# Mutating an antibody Fv against a PepSY-like protein

The target is a putative beta-lactamase-inhibitor-like, PepSY-like protein from Sphingobacteriaceae, possibly a single domain of it. The binding site spans a long loop, a neighbouring strand and turn, and nearby helices.

Target: MKNLALIICLFGTTLGACSNDIPIAEVPSVVLNTFQTDFPAAKKLEWEKIKGNYEVEFELNGIEQHAQFATDGRKLMHKKEIPEGSLPAVISSLLKDQFSSYLIDDVQQVMRAEITYYQVELERKGKPDRKIVFSADGKENSALPYWD

Starting Fv: VH: EVKLHQSGAELVNPGASVKISCKAPGYTLNDQNTEWVKQRPGHGLEWIGEIYPEIGETNYNEKFKDKATFTADTSSNTAYMQLSSLTSDDSAVYYCAKASLLYWGQGTTVTVSS VL: DIELTQSPSSMYASLGERVTITCKASQDISAQVNWFQQKPGKSPKTLIYHLLGLFDGVPSRFSGSGSGQDYSLIISSLEFEDMGIYYCLQLLSDPETFGGGTKLELK

The two are predicted to dock like this:
């Protein structure tokens, strides 16, 4: 196993969980301040450090969400689960036309630098999952990594 | 400064039901969850559960799932809690709150006659 | 359910004193703690959210601290208006649970 993330995960905890979670004390105060200002009603917070950035998973109004911050407190990305019916019609039509044999497992709205994208996870028995990032106009954006 | 307004005090018979309202002004906090809390003298604060108005889902404390029913009317920015099969143990002050307990109503006293 | 045990259950303090109220959780709650003040005959009011966030309009003499299972609310210099009952709340796990409260009275 040569994946650095897996090695860090295996060495990151001795208490039965493979987790990159960090305590709130390790989160820069400027990041916490931005998060608390933007999401004061959030609960069930879990913080991680990812490649020099800070990611928080949280629940807000019953919806699981994630946000990433730079060390200087700038919000880089934000995603939330959305109902399938909230997808732009052009994306819904594309999924129906081209992926009709797949089940839609997960649908997320993703904001990156003030631009909205949509992430869709598709399942089909006996096939690898498909994880696709769409621009709001329905074009697949293969240059952007899927945000797990 | 945000004020949630709850319906007035209730004096009710055992076995009856009561419905408490919780209204926020205009569109204030209209997308935020509404949570309900019970307070009896000497028993502190107990979380009853919450309703999420945008998705229409509820989340109940197991202790109260057979006692309380939440509804919401998003057009009037009003949430409701119905308490059923009332007993003397249900005599309490009931609070609504919004945005994960950041904003509180004034409370509604329910008294179940013995 | 996660139990929160507040200490002390009641206390007396003088104006200008530093007051510390503790909240101990039955398990690690990962700083998912809010604090509330309730004055006699009034609804609770939010003081602190997410361990460290000071709610709008709350004086800067209030602060939160702690980690793991052990948390504190601190009033750096007690004012007359700070009399009341203080509650902690955990927001890590359903059901949300409150501490038993700490009644703060002036000497």
């Amino acid at each position: 196993m040569k994946n650095l993330a897996l090695i860090i995960c295996l060495f990151g905890t001795t208490l039965g969980a493979c987790s990159n979670d960090i305590p709130i004390a390790e989160v820069p105060s400027v990041v916490l301040n931005t998060f608390q200002t933007d999401f004061p009603a959030a609960k069930k917070l879990e913080w991680e450090k990812i490649k020099g950035n800070y990611e928080v998973e949280f629940e807000l109004n019953g919806i699981e969400q994630h946000a990433q911050f730079a060390t200087d407190g700038r919000k880089l990305m934000h995603k939330k689960e959305i109902p399938e019916g909230s997808l732009p019609a052009v994306i819904s039509s594309l999924l129906k036309d081209q992926f009709s044999s797949y089940l839609i497992d997960d649908v997320q709205q993703v904001m990156r630098a003030e631009i909205t994208y949509y992430q869709v996870e598709l399942e089909r028995k006996g096939k690898p999952d498909r994880k696709i990032v769409f621009s709001a106009d329905g074009k697949e954006n293969s240059a952007l990594p899927y945000w797990d | 400064e945000v004020k949630l307004h709850q319906s007035g005090a209730e004096l009710v018979n055992p076995g009856a039901s009561v419905k408490i309202s919780c209204k926020a002004p205009g569109y204030t906090l209209n997308d935020q969850n509404t949570e309900w809390v019970k307070q009896r003298p000497g028993h502190g604060l107990e979380w009853i559960g919450e309703i999420y108005p945008e998705i229409g889902e509820t989340n109940y404390n197991e202790k109260f799932k057979d006692k309380a029913t939440f509804t919401a009317d998003t057009s009037s920015n009003t949430a409701y809690m119905q308490l059923s099969s009332l007993t003397s143990d249900d005599s309490a002050v009931y609070y609504c709150a919004k945005a994960s307990l950041l904003y509180w109503g004034q409370g509604t006293t329910v008294t179940v006659s013995s | 359910d996660i139990e929160l045990t507040q200490s002390p259950s009641s206390m007396y303090a003088s104006l200008g004193e530093r007051v510390t109220i503790t909240c101990k959780a039955s398990q690690d709650i990962s700083a998912q703690v809010n604090w509330f003040q309730q004055k006699p005959g009034k609804s609770p009011k939010t003081l602190i959210y997410h361990l460290l966030g000071l709610f709008d309009g709350v004086p800067s003499r209030f602060s939160g601290s702690g980690s793991g299972q052990d948390y504190s609310l601190i009033i750096s210099s007690l004012e007359f208006e700070d009399m009341g009952i203080y509650y902690c709340l955990q927001l890590l796990s359903d059901p949300e649970t409150f501490g038993g409260g700490t009644k703060l009275e002036l000497k």

All structures and outcomes here are predictions, with no experiments behind them. H: and L: mark the heavy and light chains, each numbered sequentially; unprefixed residues belong to the target. Each trial is compared with the parent sequence, the best design so far.

## Trial 1: H:Gln32Gly + H:Ser100Ala + L:Gln32Asn

Are these mutations a predicted gain, loss or wash?

Result: A gain, and this becomes the parent sequence. In CDR-L1, the shorter L:Asn32 hydrogen-bonds to the backbone of Lys44 and Leu45 and rests against both, whereas glutamine engaged only Leu45. H:Ala100 gives up serine's hydrogen bond to Ala41 but still packs there, and H:Gly32 removes a marginal side chain. The added backbone pairing may help, though no mutation is tested alone.

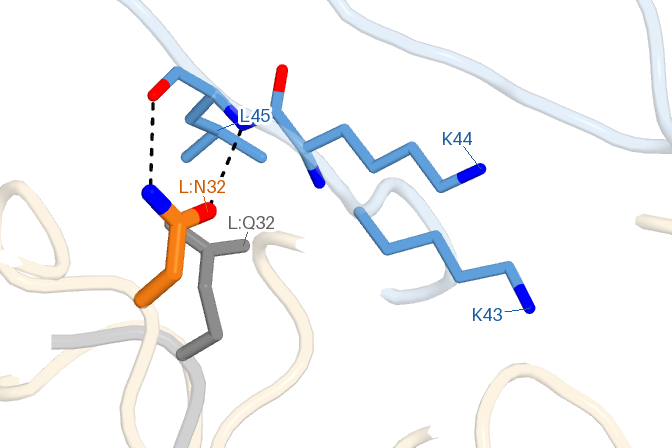
L:Gln32Asn beside Lys43, Lys44 and Leu45, with the old side chain gray, the new one orange and target residues blue. These views use one predicted model apiece and draw its polar contacts as dashes; the description keeps to bonds found in a majority of the models.

## Trial 2: L:Gly53Asp

Would this mutation be worth keeping for predicted binding?

Result: No, modelled binding declines. The CDR-L2 glycine only grazes Gln36. Aspartate presses against it, while framework residue L:Tyr49 stops doing so, suggesting that the added side chain displaces a more useful contact.

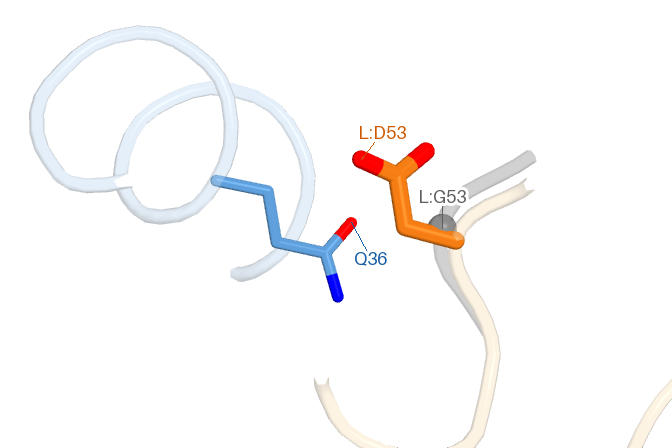
L:Gly53Asp beside Gln36.

## Trial 3: H:Leu102Thr

What is the computed binding outcome of this mutation?

Result: A reduction. The CDR-H3 leucine lies against Pro40, which threonine fails to reach. L:Tyr49 shifts from Pro40 to Ala41 and Ala42, and L:His50 stops packing against Phe35 and Gln36. Leucine's nonpolar reach probably both covers the proline ring and steadies the adjacent light chain.

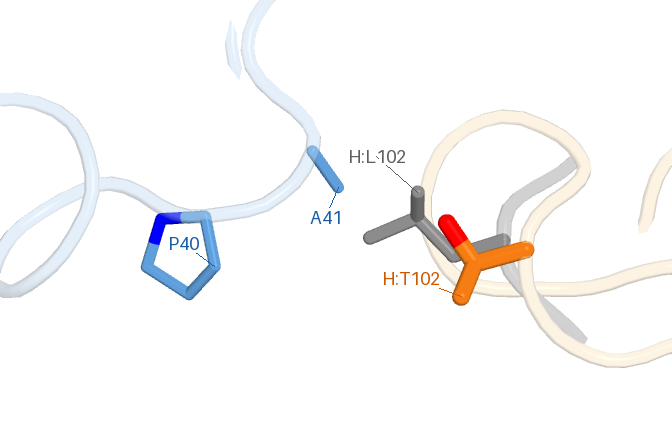
L:Tyr49 is not the mutated residue here: the view shows H:Leu102Thr with Pro40 and Ala41.

## Trial 4: L:Leu52Gly

What happens to predicted affinity with this mutation?

Result: It holds steady, and the parent sequence stays. This CDR-L2 leucine only brushes Leu32 and Gln36, and glycine remains just within reach of Gln36. The hydrophobic bulk apparently contributes little.

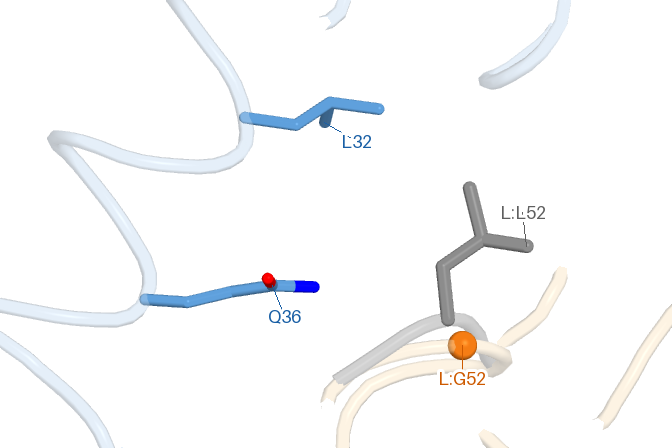
L:Leu52Gly near Leu32 and Gln36.

## Trial 5: L:Gln27Leu

Is this mutation expected to compromise binding?

Result: No, predicted binding is intact, though the mutation is not kept. Neither side chain at this CDR-L1 position touches the target consistently, which likely explains why polarity matters so little.

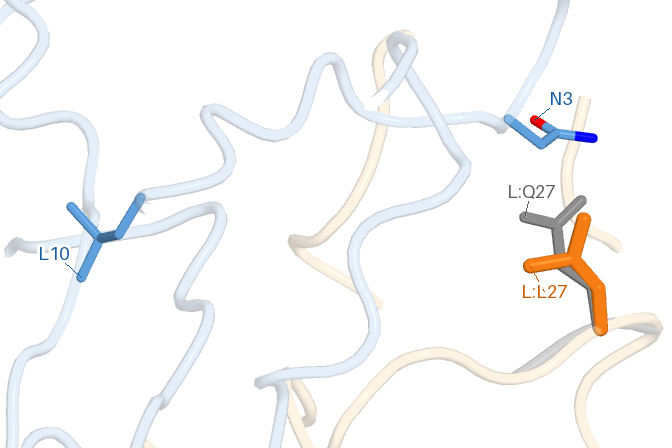
L:Gln27Leu with Asn3 and Leu10.

## Trial 6: H:Asn30Thr + H:Tyr52Thr + H:Leu102Asn

Does this combination come out as a computed gain, loss or wash?

Result: A loss. The CDR-H2 tyrosine covers Asn61 and Gly62, which threonine hardly reaches. H:Asn102 largely lets go of Pro40, and L:His50 loses its hydrogen bond to that residue's backbone. H:Thr30, like the asparagine before it, stays off the target. Shrinking either of the packing side chains could be responsible.

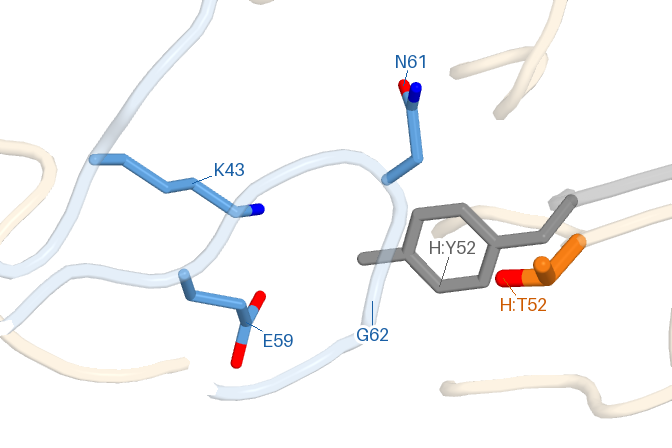
H:Tyr52Thr with Glu59, Asn61 and Gly62.

## Trial 7: H:Ala100Val

If adopted, would this mutation benefit modelled binding?

Result: No, predicted binding weakens. Valine in CDR-H3 keeps alanine's contact with Ala41 and adds Lys43, so the contacts alone do not explain the decline. A branched side chain may crowd this spot against the target loop.

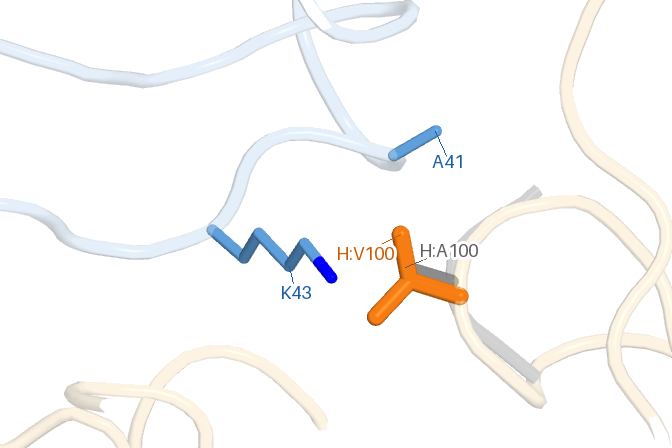
H:Ala100Val beside Ala41 and Lys43.

## Trial 8: H:Asn30Ser + L:Asn32Asp + L:Leu52Phe

How is binding predicted to fare with these mutations?

Result: A large reduction. L:Asp32 retains hydrogen bonds to the Lys44 and Leu45 backbone but no longer packs against them. L:Phe52 spreads over Ile24, Leu32 and Gln36, while H:Ser30 makes no lasting contact. A charge beside backbone carbonyls or a bulky ring against the helix could be costly, but their effects cannot be separated.

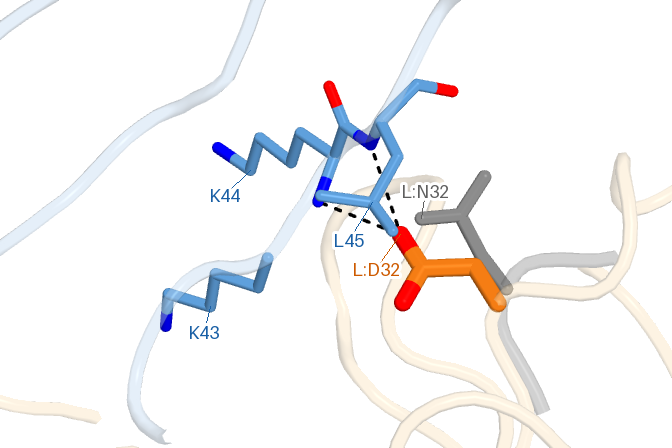
L:Asn32Asp beside Lys43, Lys44 and Leu45.

## Trial 9: H:Asp31Asn + L:Asn32Thr + L:Leu92Phe

What happens to computed affinity when these mutations are introduced?

Result: It falls. L:Thr32 keeps a hydrogen bond to the Leu45 backbone but loses the one to Lys44, leaning on Lys43 instead. In CDR-L3, L:Phe92 rests on Lys44, which leucine only skimmed. H:Asn31 loses a faint contact with Asn61. The new packing may be a poor trade for asparagine's backbone pairing.

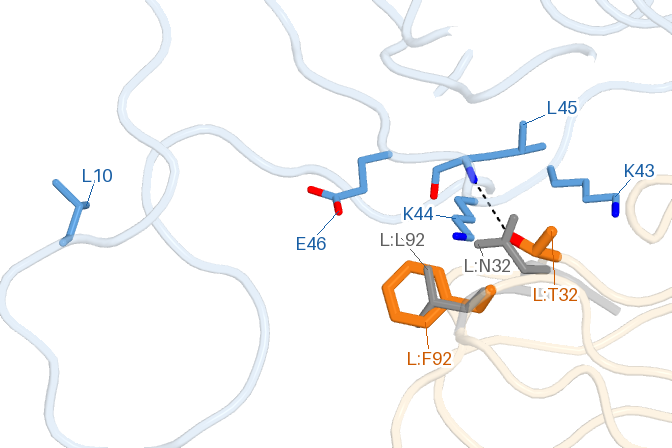
L:Asn32Thr + L:Leu92Phe with Lys43, Lys44 and Leu45.

## Trial 10: H:Leu102Trp + L:Asn32Thr + L:Leu91Asp

Do these mutations compromise modelled binding?

Result: Yes, predicted binding suffers severely. The complex has no reliable modelled arrangement, so new contacts cannot be read. In the parent sequence, H:Leu102 covers Pro40, L:Asn32 holds Lys44 and Leu45, and L:Leu91 lies along Lys43 while pairing backbones with Lys44. Disturbing all these anchors together is a plausible cause.

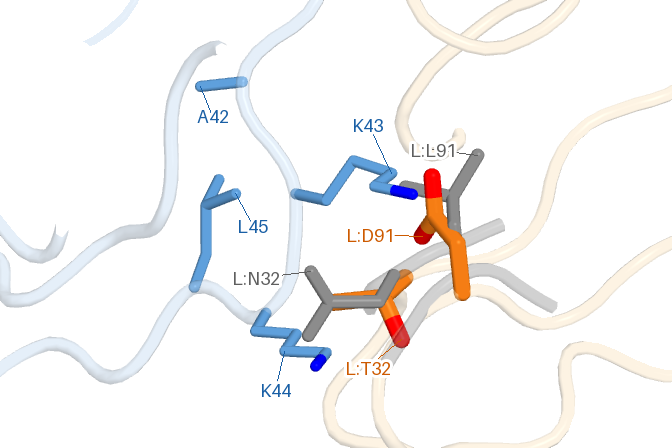
L:Asn32Thr + L:Leu91Asp with Ala42, Lys43, Lys44 and Leu45.

## Trial 11: L:Leu52Thr

A quick check on this mutation: predicted gain, loss or wash?

Result: A gain, making this the new parent sequence. Threonine hydrogen-bonds to Gln36, which leucine merely brushed, and L:Tyr49 regains a hydrogen bond to the Gln36 backbone that it lost in trial 1. Since glycine here was neutral, the benefit probably comes from a hydroxyl meeting the glutamine amide, rather than from removing leucine.

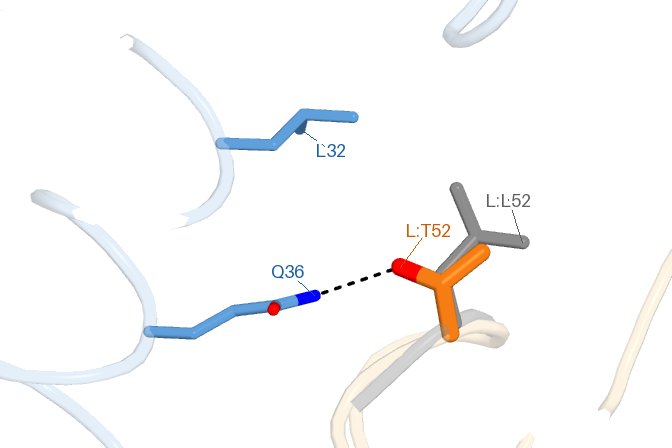
L:Leu52Thr beside Leu32 and Gln36.

## Trial 12: H:Ala100Tyr + L:Leu51Gly + L:Glu96Ile

Would this set be worth adopting for predicted binding?

Result: No, modelled binding drops sharply. H:Tyr100 extends from Ala41 across Ala42 and Lys43, hydrogen-bonding to Glu59 and the backbone of Asn61 and Gly62. However, L:Ile96 forfeits glutamate's salt bridge to Lys43, although L:Asp94 now pairs with that lysine. L:Gly51 loses a slight touch on Ile24. The missing charge, or crowding by tyrosine, may outweigh the new contacts.

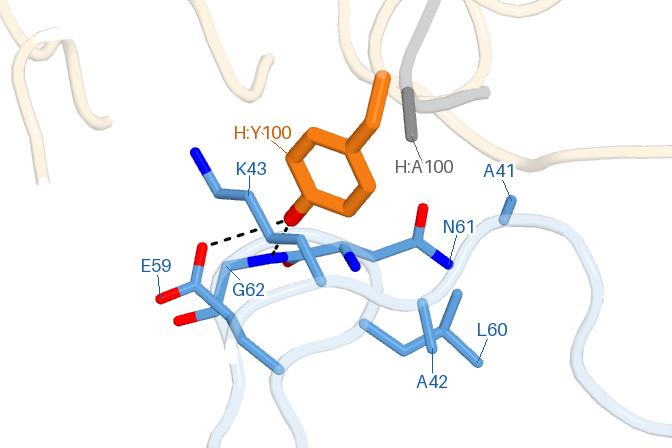
H:Ala100Tyr with Ala41, Lys43, Glu59, Asn61 and Gly62.

## Trial 13: H:Tyr52Trp + L:Tyr49His + L:Leu92Val

What binding outcome is expected from this combination?

Result: A reduction. H:Trp52 covers Asn61 and Gly62 as tyrosine did, and L:Val92 remains peripheral. L:His49 still sits against Gln36 and Pro40 but lacks tyrosine's hydrogen bond to the Gln36 backbone, while L:His50 loosens from Phe35 and Pro40. A weaker hold on the helix end is a reasonable, unproven explanation.

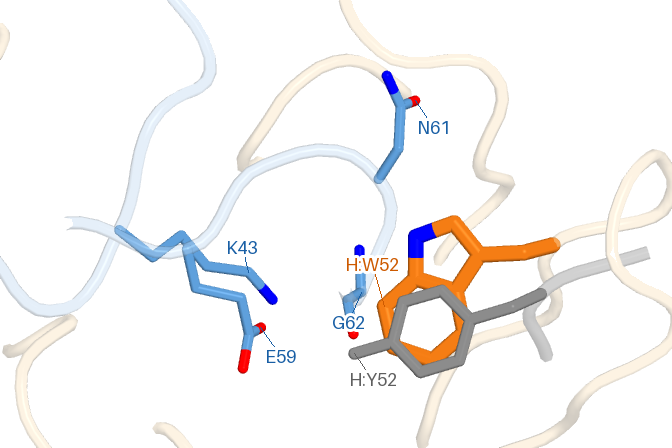
H:Tyr52Trp with Glu59, Asn61 and Gly62.

## Trial 14: H:Ala99Ser + L:Thr52Lys + L:Leu92Pro

Where does predicted affinity go with these mutations?

Result: It falls steeply, and the modelled placement is too uncertain to describe. Lysine replaces the threonine that bonds to Gln36, and serine replaces an alanine at the edge of Ala41. Proline removes a leucine near Lys44 and could distort the neighbouring L:Leu91 backbone pairing, though blame cannot be assigned.

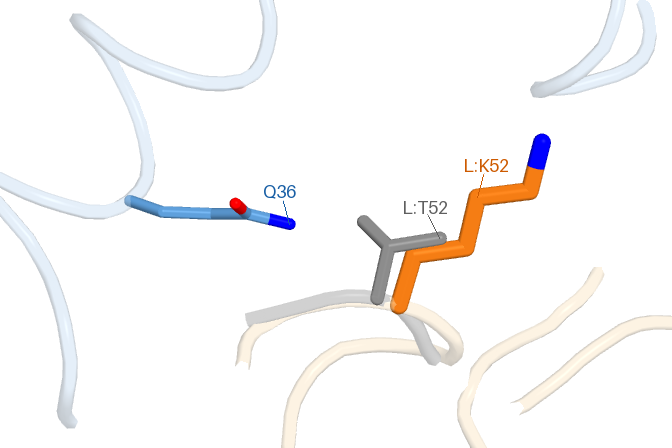
L:Thr52Lys with Gln36.

## Trial 15: L:Ala31Gly

Is computed binding compromised by this mutation?

Result: No, it is essentially unchanged, and the parent sequence stands. The CDR-L1 alanine's methyl group rests on Ile24, which glycine scarcely meets. This small hydrophobic contact seems dispensable.

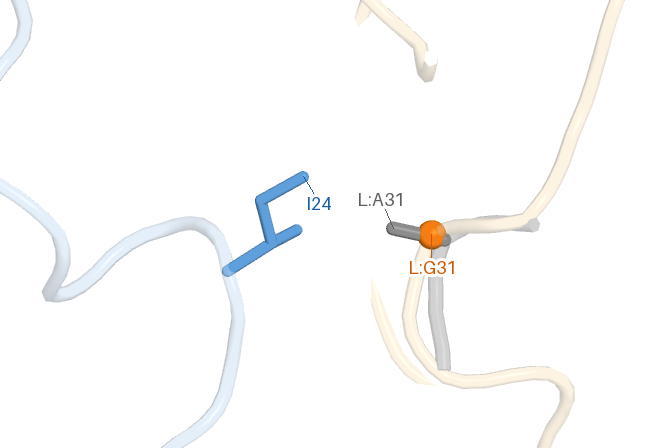
L:Ala31Gly beside Ile24.

## Trial 16: H:Leu102Met + L:Thr52Ile + L:Leu91Met

Do these mutations add up to a predicted gain, loss or wash?

Result: A loss. Both methionines preserve the leucines' contacts, H:Met102 with Pro40 and L:Met91 with Lys43 and Lys44. L:Ile52 is branched like threonine but has no hydroxyl to bond with Gln36, and L:Tyr49 and L:His50 also lose hydrogen bonds to that residue. This points toward the isoleucine without clearing the methionines.

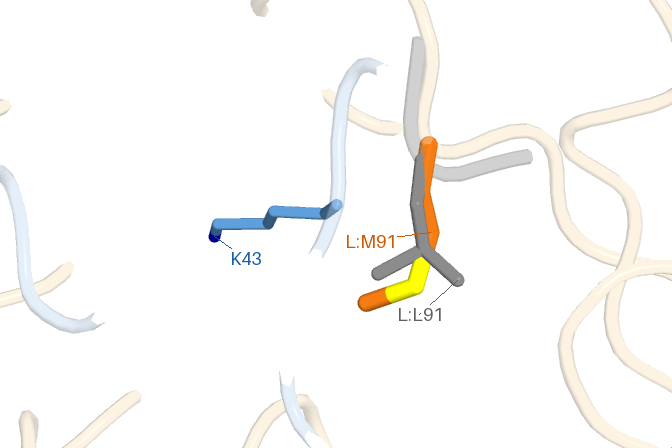
L:Leu91Met beside Lys43.

## Trial 17: H:Ile55Leu

Does this mutation earn a place on predicted binding?

Result: Not especially; modelled binding barely changes, so it is not kept. The CDR-H2 leucine reaches Ile63, whereas isoleucine has no stable target contact. This hydrophobic touch at the rim appears to add little.

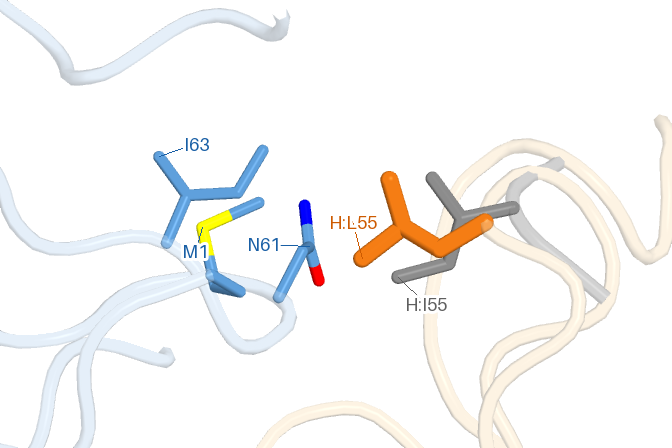
H:Ile55Leu with Asn61 and Ile63.

## The best design

The best design comes from trial 11 and carries H:Gln32Gly + H:Ser100Ala + L:Gln32Asn + L:Leu52Thr. It is predicted to bind far better than the starting Fv, with a confidently modelled interface.

Final Fv: VH: EVKLHQSGAELVNPGASVKISCKAPGYTLNDGNTEWVKQRPGHGLEWIGEIYPEIGETNYNEKFKDKATFTADTSSNTAYMQLSSLTSDDSAVYYCAKAALLYWGQGTTVTVSS VL: DIELTQSPSSMYASLGERVTITCKASQDISANVNWFQQKPGKSPKTLIYHLTGLFDGVPSRFSGSGSGQDYSLIISSLEFEDMGIYYCLQLLSDPETFGGGTKLELK

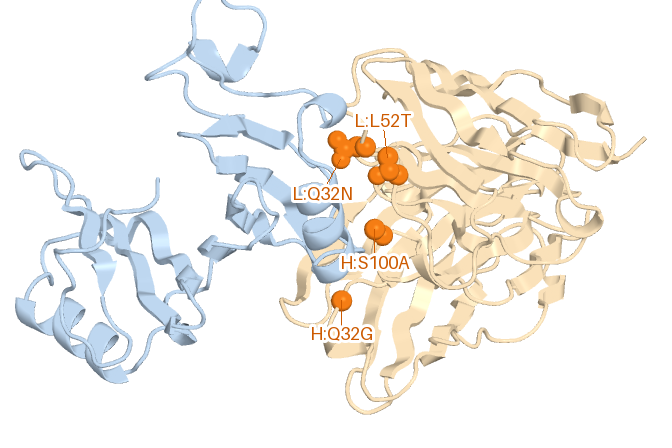
The final complex, with the target pale blue, the binder pale orange and side chains that differ from the start as orange spheres.

## What this target wants

Around Gln36 and Pro40, the predictions favor a small hydroxyl side chain at L:Thr52, the hydrogen-bonding rings of L:Tyr49 and L:His50, and nonpolar cover from H:Leu102. Along Lys43 to Leu45, they favor a short neutral amide at L:Asn32 and retain L:Leu91 for packing and backbone pairing. Acidic L:Glu96 and H:Glu50 meet Lys43, L:Asp94 meets Lys44, and aromatic H:Tyr52 covers Asn61 and Gly62. Several of these roles rest only on modelled contacts or combined mutations.

The predictions also favor keeping H:Ala100 and L:Gly53 small, and they argue against shortening H:Leu102 to a polar residue or giving up the L:Thr52 hydroxyl. Extra contacts alone are a poor guide: those at the rim change little, and added bulk near the centre tends to accompany weaker predicted binding.